Side-chain replacements in a minibinder for a NifU N-terminal domain protein

The target is a bacterial NIF system FeS cluster assembly NifU N-terminal domain-containing protein.

Target sequence: MRSPKHFGRMNNPTSAVCIKGPCGDEMEFYLVINDGIIEEVKFYTDGCISTIACGEVAARLAQGKSINEVLDISPGKVKQILKELPQTHSHCSILAVCTLHRAVADFLLKNKF

Starting binder sequence: NEEEEEEEEEEALQEFYLSMFRKFLKRARAIRKARSSPGVRKAIRKLIKDIREFIRKYQDEMSPQDLRAFYEIIEALEN

Every structure described here, and every gain, loss or lack of change in binding, is a computational estimate rather than a measurement.

1. The first replacement is L18M, in the binder's first helix, where Leu18 lies against the target's Pro75, Val97, Cys98 and His101. In predicted binding, the variant underperforms the starting design. Methionine keeps the first three partners but loses His101, and binder Gln65 gives up a hydrogen bond to the backbone of target Lys20. Branched leucine probably fits this largely nonpolar patch better than a flexible, linear chain, and it stays.

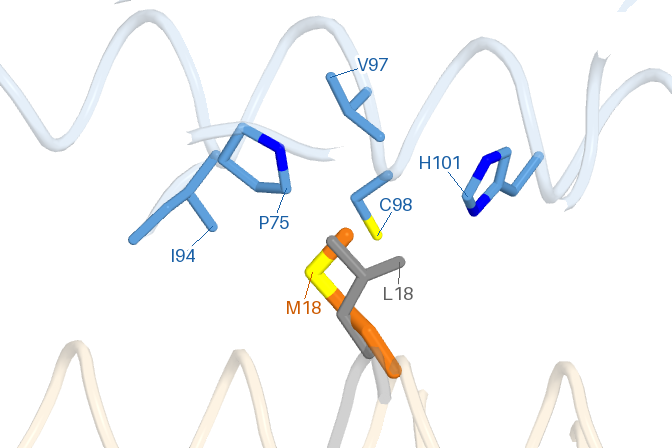
L18M, with the old side chain in gray, the new one in orange, and target residues including Pro75, Val97, Cys98 and His101 in blue. Throughout, dashed lines are the polar contacts of just the one model drawn; only those that persist from model to model count as bonds in the text.

2. A76I moves us to the binder's third helix, where Ala76 meets target Leu109 and Phe113. The model suggests that it leaves affinity far lower than before. Isoleucine keeps both contacts and adds target Lys112, but binder Arg29 loses target Phe113 and binder Phe21 loses target Arg102. The added bulk may disturb the seating of the first helix.

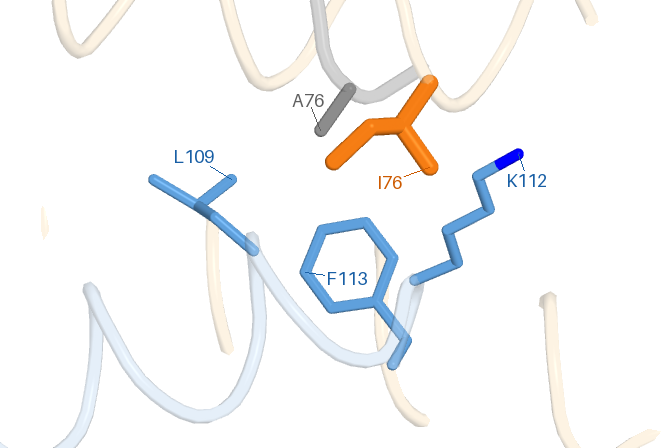
A76I beside target Leu109, Lys112 and Phe113.

3. A76R puts a long, charged side chain in place of the same alanine, next to target Leu109 and Phe113. Its computed affinity, set against the starting design, comes out far behind. Arginine touches both residues and hydrogen bonds to the Leu109 backbone, while binder Arg29 again loses Phe113. The new bond apparently cannot pay for fitting a large, charged group among hydrophobic neighbors.

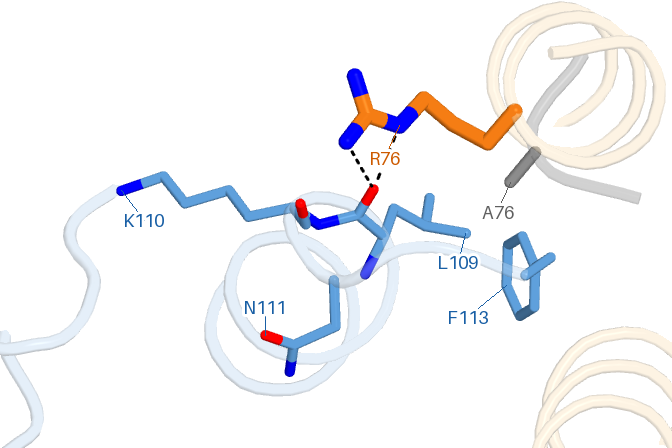
A76R with target Leu109, Lys110, Asn111 and Phe113.

4. R29V shortens binder Arg29, a first-helix residue that rests on target Ile67, Leu108 and Phe113 and hydrogen bonds to Asn68. Predicted binding is impaired. Of those partners valine retains only Leu108, although binder Leu25 picks up target Leu108 and Leu109. Valine is probably too short to reach across to Ile67 and Asn68.

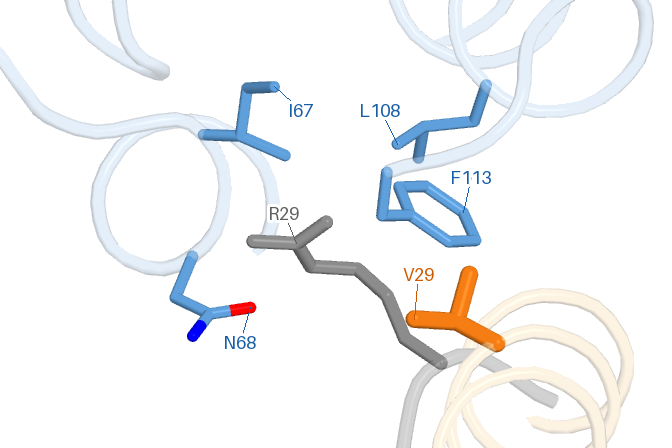
R29V with target Ile67, Asn68, Leu108 and Phe113.

5. E15L replaces a glutamate in the binder's first helix that leans on target Ile94. In modelled binding, this variant outperforms the starting design. Leucine holds on to Ile94 and also reaches target Pro75. Both are nonpolar, so the likely benefit is a larger hydrophobic contact with no carboxylate to shield from water. E15L is carried forward.

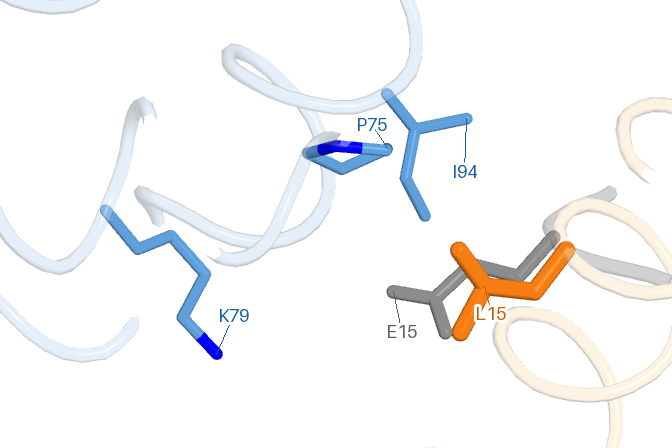
E15L near target Pro75, Lys79 and Ile94.

6. With Leu15 in the binder, A76F places an aromatic ring where alanine contacts target Leu109 and Phe113. The model puts affinity lower than that of the best design so far. Phenylalanine has the same partners as alanine, but binder Ala28, Arg29 and Leu77 all lose touch with target Phe113. The ring seems to displace Phe113 from its place between the binder's helices.

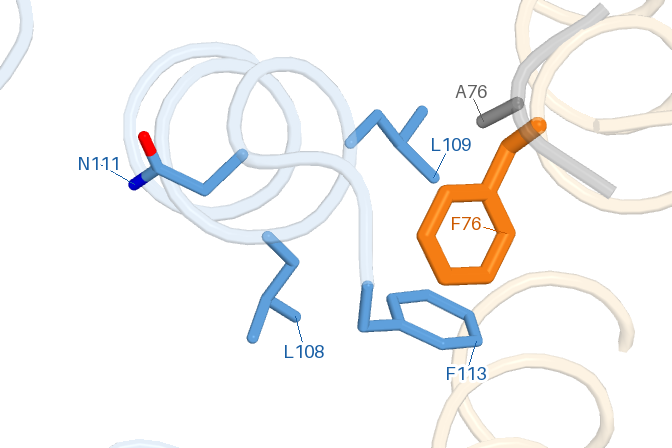
A76F with target Leu108, Leu109, Asn111 and Phe113.

7. F21R changes binder Phe21, a first-helix residue lying against target Arg102 and Ala105. Set against the best design so far, its predicted affinity comes out far behind. Both packing contacts disappear, and the new arginine sits close to the positive charge of Arg102. Repulsion probably compounds the loss of the ring's flat packing surface.

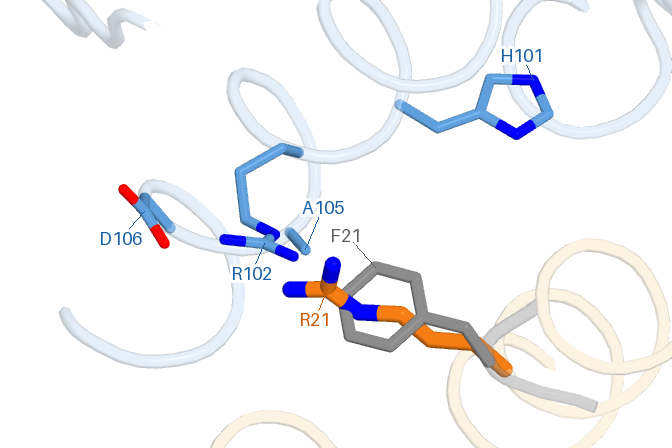
F21R with target His101, Arg102, Ala105 and Asp106.

8. L25F enlarges binder Leu25, one helical turn along, which contacts target Ala105. Computed binding is severely impaired. The ring itself reaches widely, to target Leu71, Ala105, Leu108, Leu109 and Phe113, but binder Leu18 loses target Val97 and His101, and binder Arg22 loses Leu71. It may act as a wedge, making its own contacts at the expense of its neighbors'.

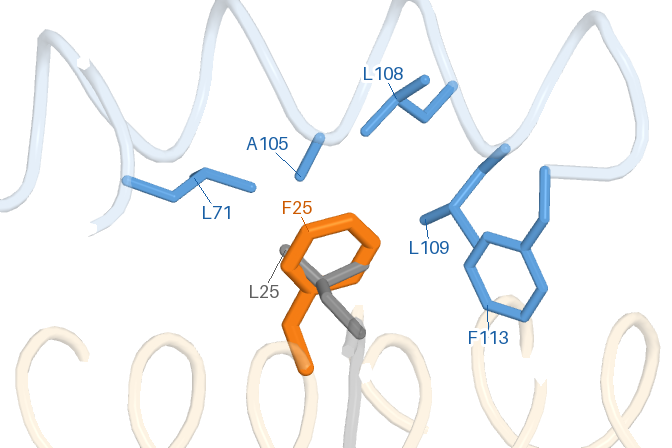
L25F among target Leu71, Ala105, Leu108, Leu109 and Phe113.

9. L25Y puts tyrosine in place of that leucine, opposite target Ala105. The variant's predicted binding underperforms the best design so far by a wide margin. The model cannot place this binder reliably, so there are no new contacts to interpret. Given the result with phenylalanine, an aromatic ring is plausibly too bulky here.

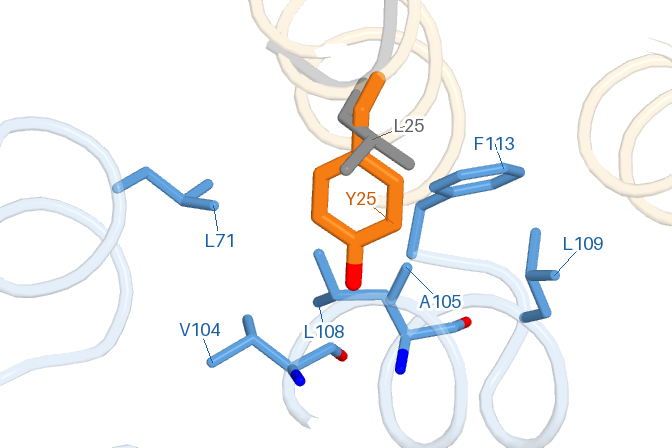
L25Y laid onto the earlier design's pose, with target Leu71, Val104, Ala105, Leu108, Leu109 and Phe113.

10. Q14K adds a positive charge at binder Gln14, a first-helix residue that only grazes target Ile94. The model suggests that affinity ends up lower than before. Lysine makes the same glancing contact, while farther away binder Asp66 loses its salt bridge to target Arg102 and binder Leu25 gains target Leu71. The local contacts do not explain the decline.

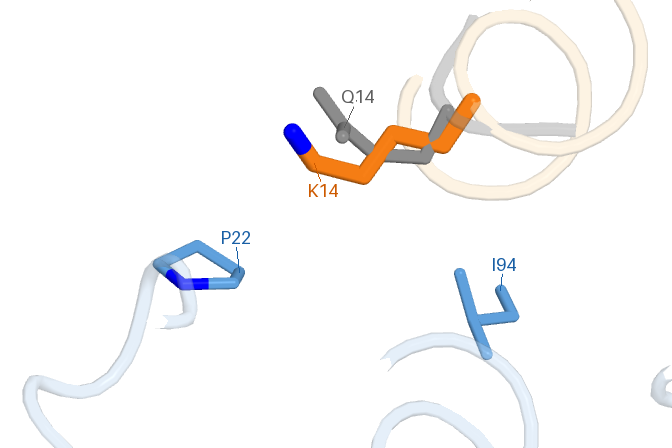
Q14K near target Pro22 and Ile94.

11. This step, A76Y, returns to the binder alanine facing target Leu109 and Phe113. Its expected affinity comes out behind that of the best design so far. Tyrosine keeps only Leu109, and binder Ala28 and Leu77 also lose Phe113. All four larger residues fare worse than alanine, which suggests a tight space, though size cannot be the whole story, since the rings cost less than isoleucine or arginine.

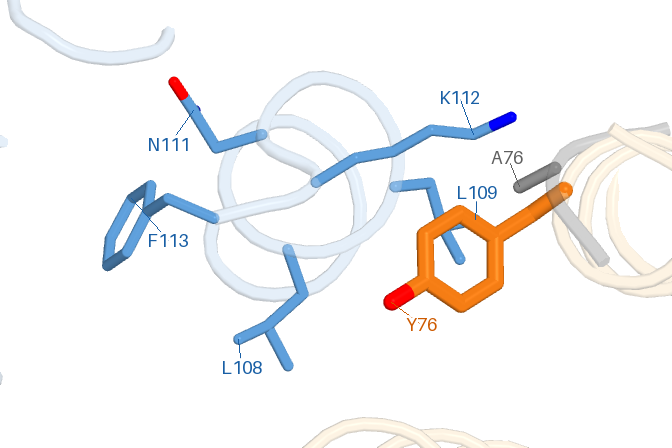
A76Y with target Leu108, Leu109, Asn111, Lys112 and Phe113.

12. R29Y gives a ring to binder position 29, where arginine spans target Ile67, Leu108 and Phe113 and hydrogen bonds to Asn68. Binding is predicted to improve. Tyrosine lies against Ile67, Asn68 and Leu108, without the hydrogen bond or the Phe113 contact. Binder Leu25 gains target Leu71, Leu108 and Leu109, though binder Leu18 loses target His101 and binder Asn79 loses its backbone hydrogen bond to target Lys112. The ring probably supplies the reach that valine lacks, with a more rigid surface than arginine. R29Y is carried forward alongside E15L.

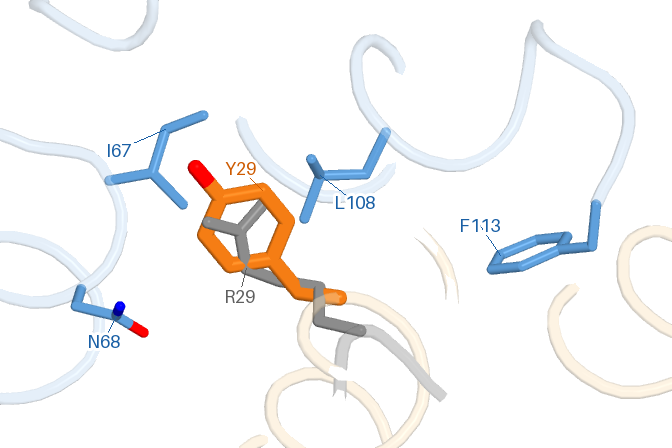
R29Y with target Ile67, Asn68, Leu108 and Phe113.

13. R32I alters binder Arg32, farther along the first helix. In the best design so far, it hydrogen bonds to the backbones of target Leu108 and Asn111 and rests against Asn111 and Phe113. The variant underperforms that design in computed binding. Isoleucine keeps only Phe113, and its side chain cannot donate hydrogen bonds, which is the likely cost.

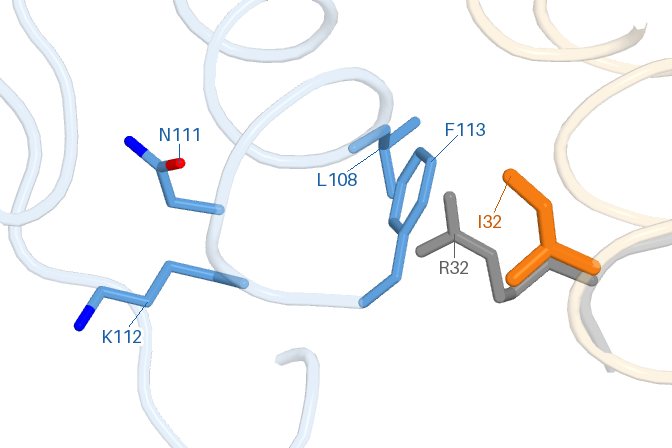
R32I with target Leu108, Asn111, Lys112 and Phe113.

14. R32E reverses the charge of the same arginine, the partner of target Leu108, Asn111 and Phe113. The model suggests that this leaves affinity lower. Glutamate also contacts only Phe113, and binder Gln14 and Leu25 lose target Ile94 and Leu109, respectively. With a nonpolar and an acidic residue both falling short, the position appears to need a long donor that can reach the target's backbone carbonyls.

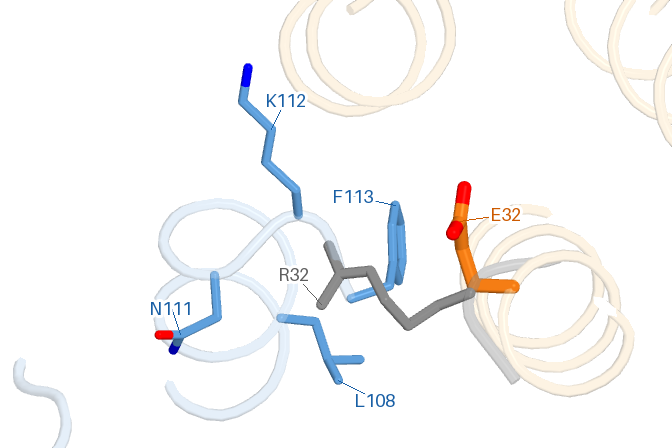
R32E with target Leu108, Asn111, Lys112 and Phe113.

15. F21Y adds a hydroxyl to binder Phe21, which now touches target His101, Arg102 and Ala105. Set against the best design so far, predicted affinity comes out about even. Tyrosine keeps Arg102 and Ala105 and loses His101. Taken with F21R, this suggests that an uncharged ring matters and the hydroxyl adds little. Phenylalanine stays.

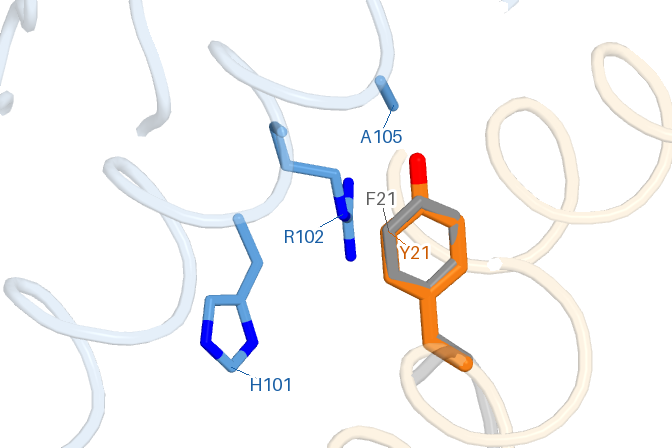
F21Y with target His101, Arg102 and Ala105.

16. E72D shortens binder Glu72, a third-helix residue that just brushes target Arg102 and Leu109. Modelled binding is essentially preserved. Aspartate remains marginally in touch with Leu109, while binder Leu25 loses its contact with that residue. A change that keeps the charge at the rim of the interface probably matters little, and it is not adopted.

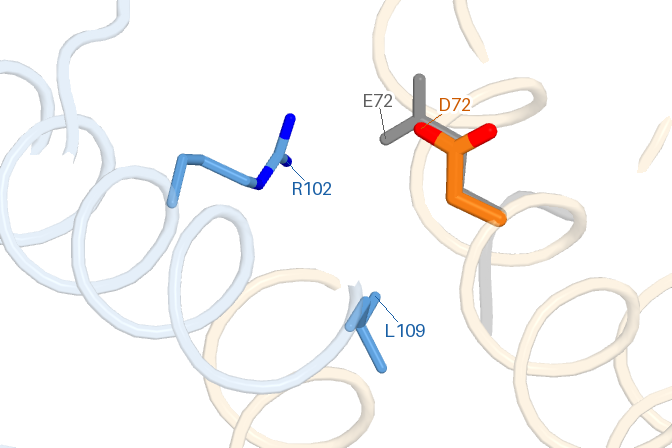
E72D near target Arg102 and Leu109.

17. Q59R falls in the binder's second helix, where Gln59 has no consistent contact with the target. The variant's predicted binding parallels that of the best design so far. Arginine finds no lasting partner either, presumably because the position lies away from the interface. Glutamine is retained.

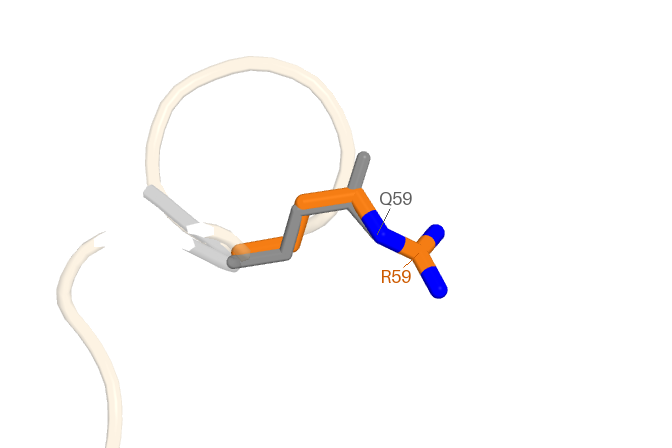
Q59R, with no target residue close enough to be drawn.

18. L25G removes the side chain of binder Leu25, which by now sits among target Leu71, Ala105, Leu108 and Leu109. The model suggests that this leaves affinity far lower than before. No dependable arrangement of the complex emerges. Glycine would probably leave a hole in this hydrophobic cluster, and it may also destabilize the helix.

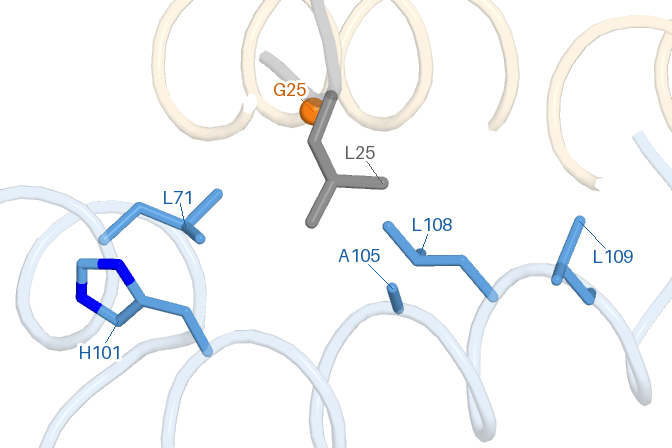
L25G with target Leu71, His101, Ala105, Leu108 and Leu109.

The best design overall is the one from step 12, carrying E15L and R29Y. Its predicted binding is far better than that of the starting design, and its interface is modelled with confidence.

Final binder sequence: NEEEEEEEEEEALQLFYLSMFRKFLKRAYAIRKARSSPGVRKAIRKLIKDIREFIRKYQDEMSPQDLRAFYEIIEALEN

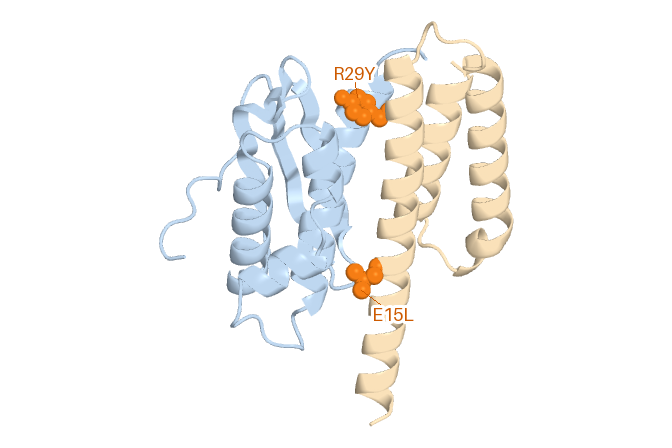
The whole final complex, with the target in pale blue, the binder in pale orange, and the side chains that differ from the start as orange spheres.

For this target, the predictions favor a binder whose first helix presents a closely fitted, mostly hydrophobic face. They prefer leucine at binder position 15, against target Pro75 and Ile94, and leucine over methionine at 18, against target Pro75, Val97 and Cys98. Position 21 takes phenylalanine or tyrosine beside target Arg102 and Ala105. Position 25 does best with leucine, among target Leu71, Ala105, Leu108 and Leu109, and position 29 with tyrosine, reaching target Ile67, Asn68 and Leu108.

Around that face, the predictions favor binder Arg32 for its hydrogen bonds to the target backbone, and a small Ala76 that leaves room for target Phe113. Binder Arg22 and Lys26 form salt bridges with target Asp72, though no step tests their worth. The changes to avoid are larger residues at 76, rings or glycine at 25, arginine at 21, lysine at 14, a short side chain such as valine at 29, and loss of the donor at 32. Extra contacts from one side chain are a poor guide when its neighbors lose theirs.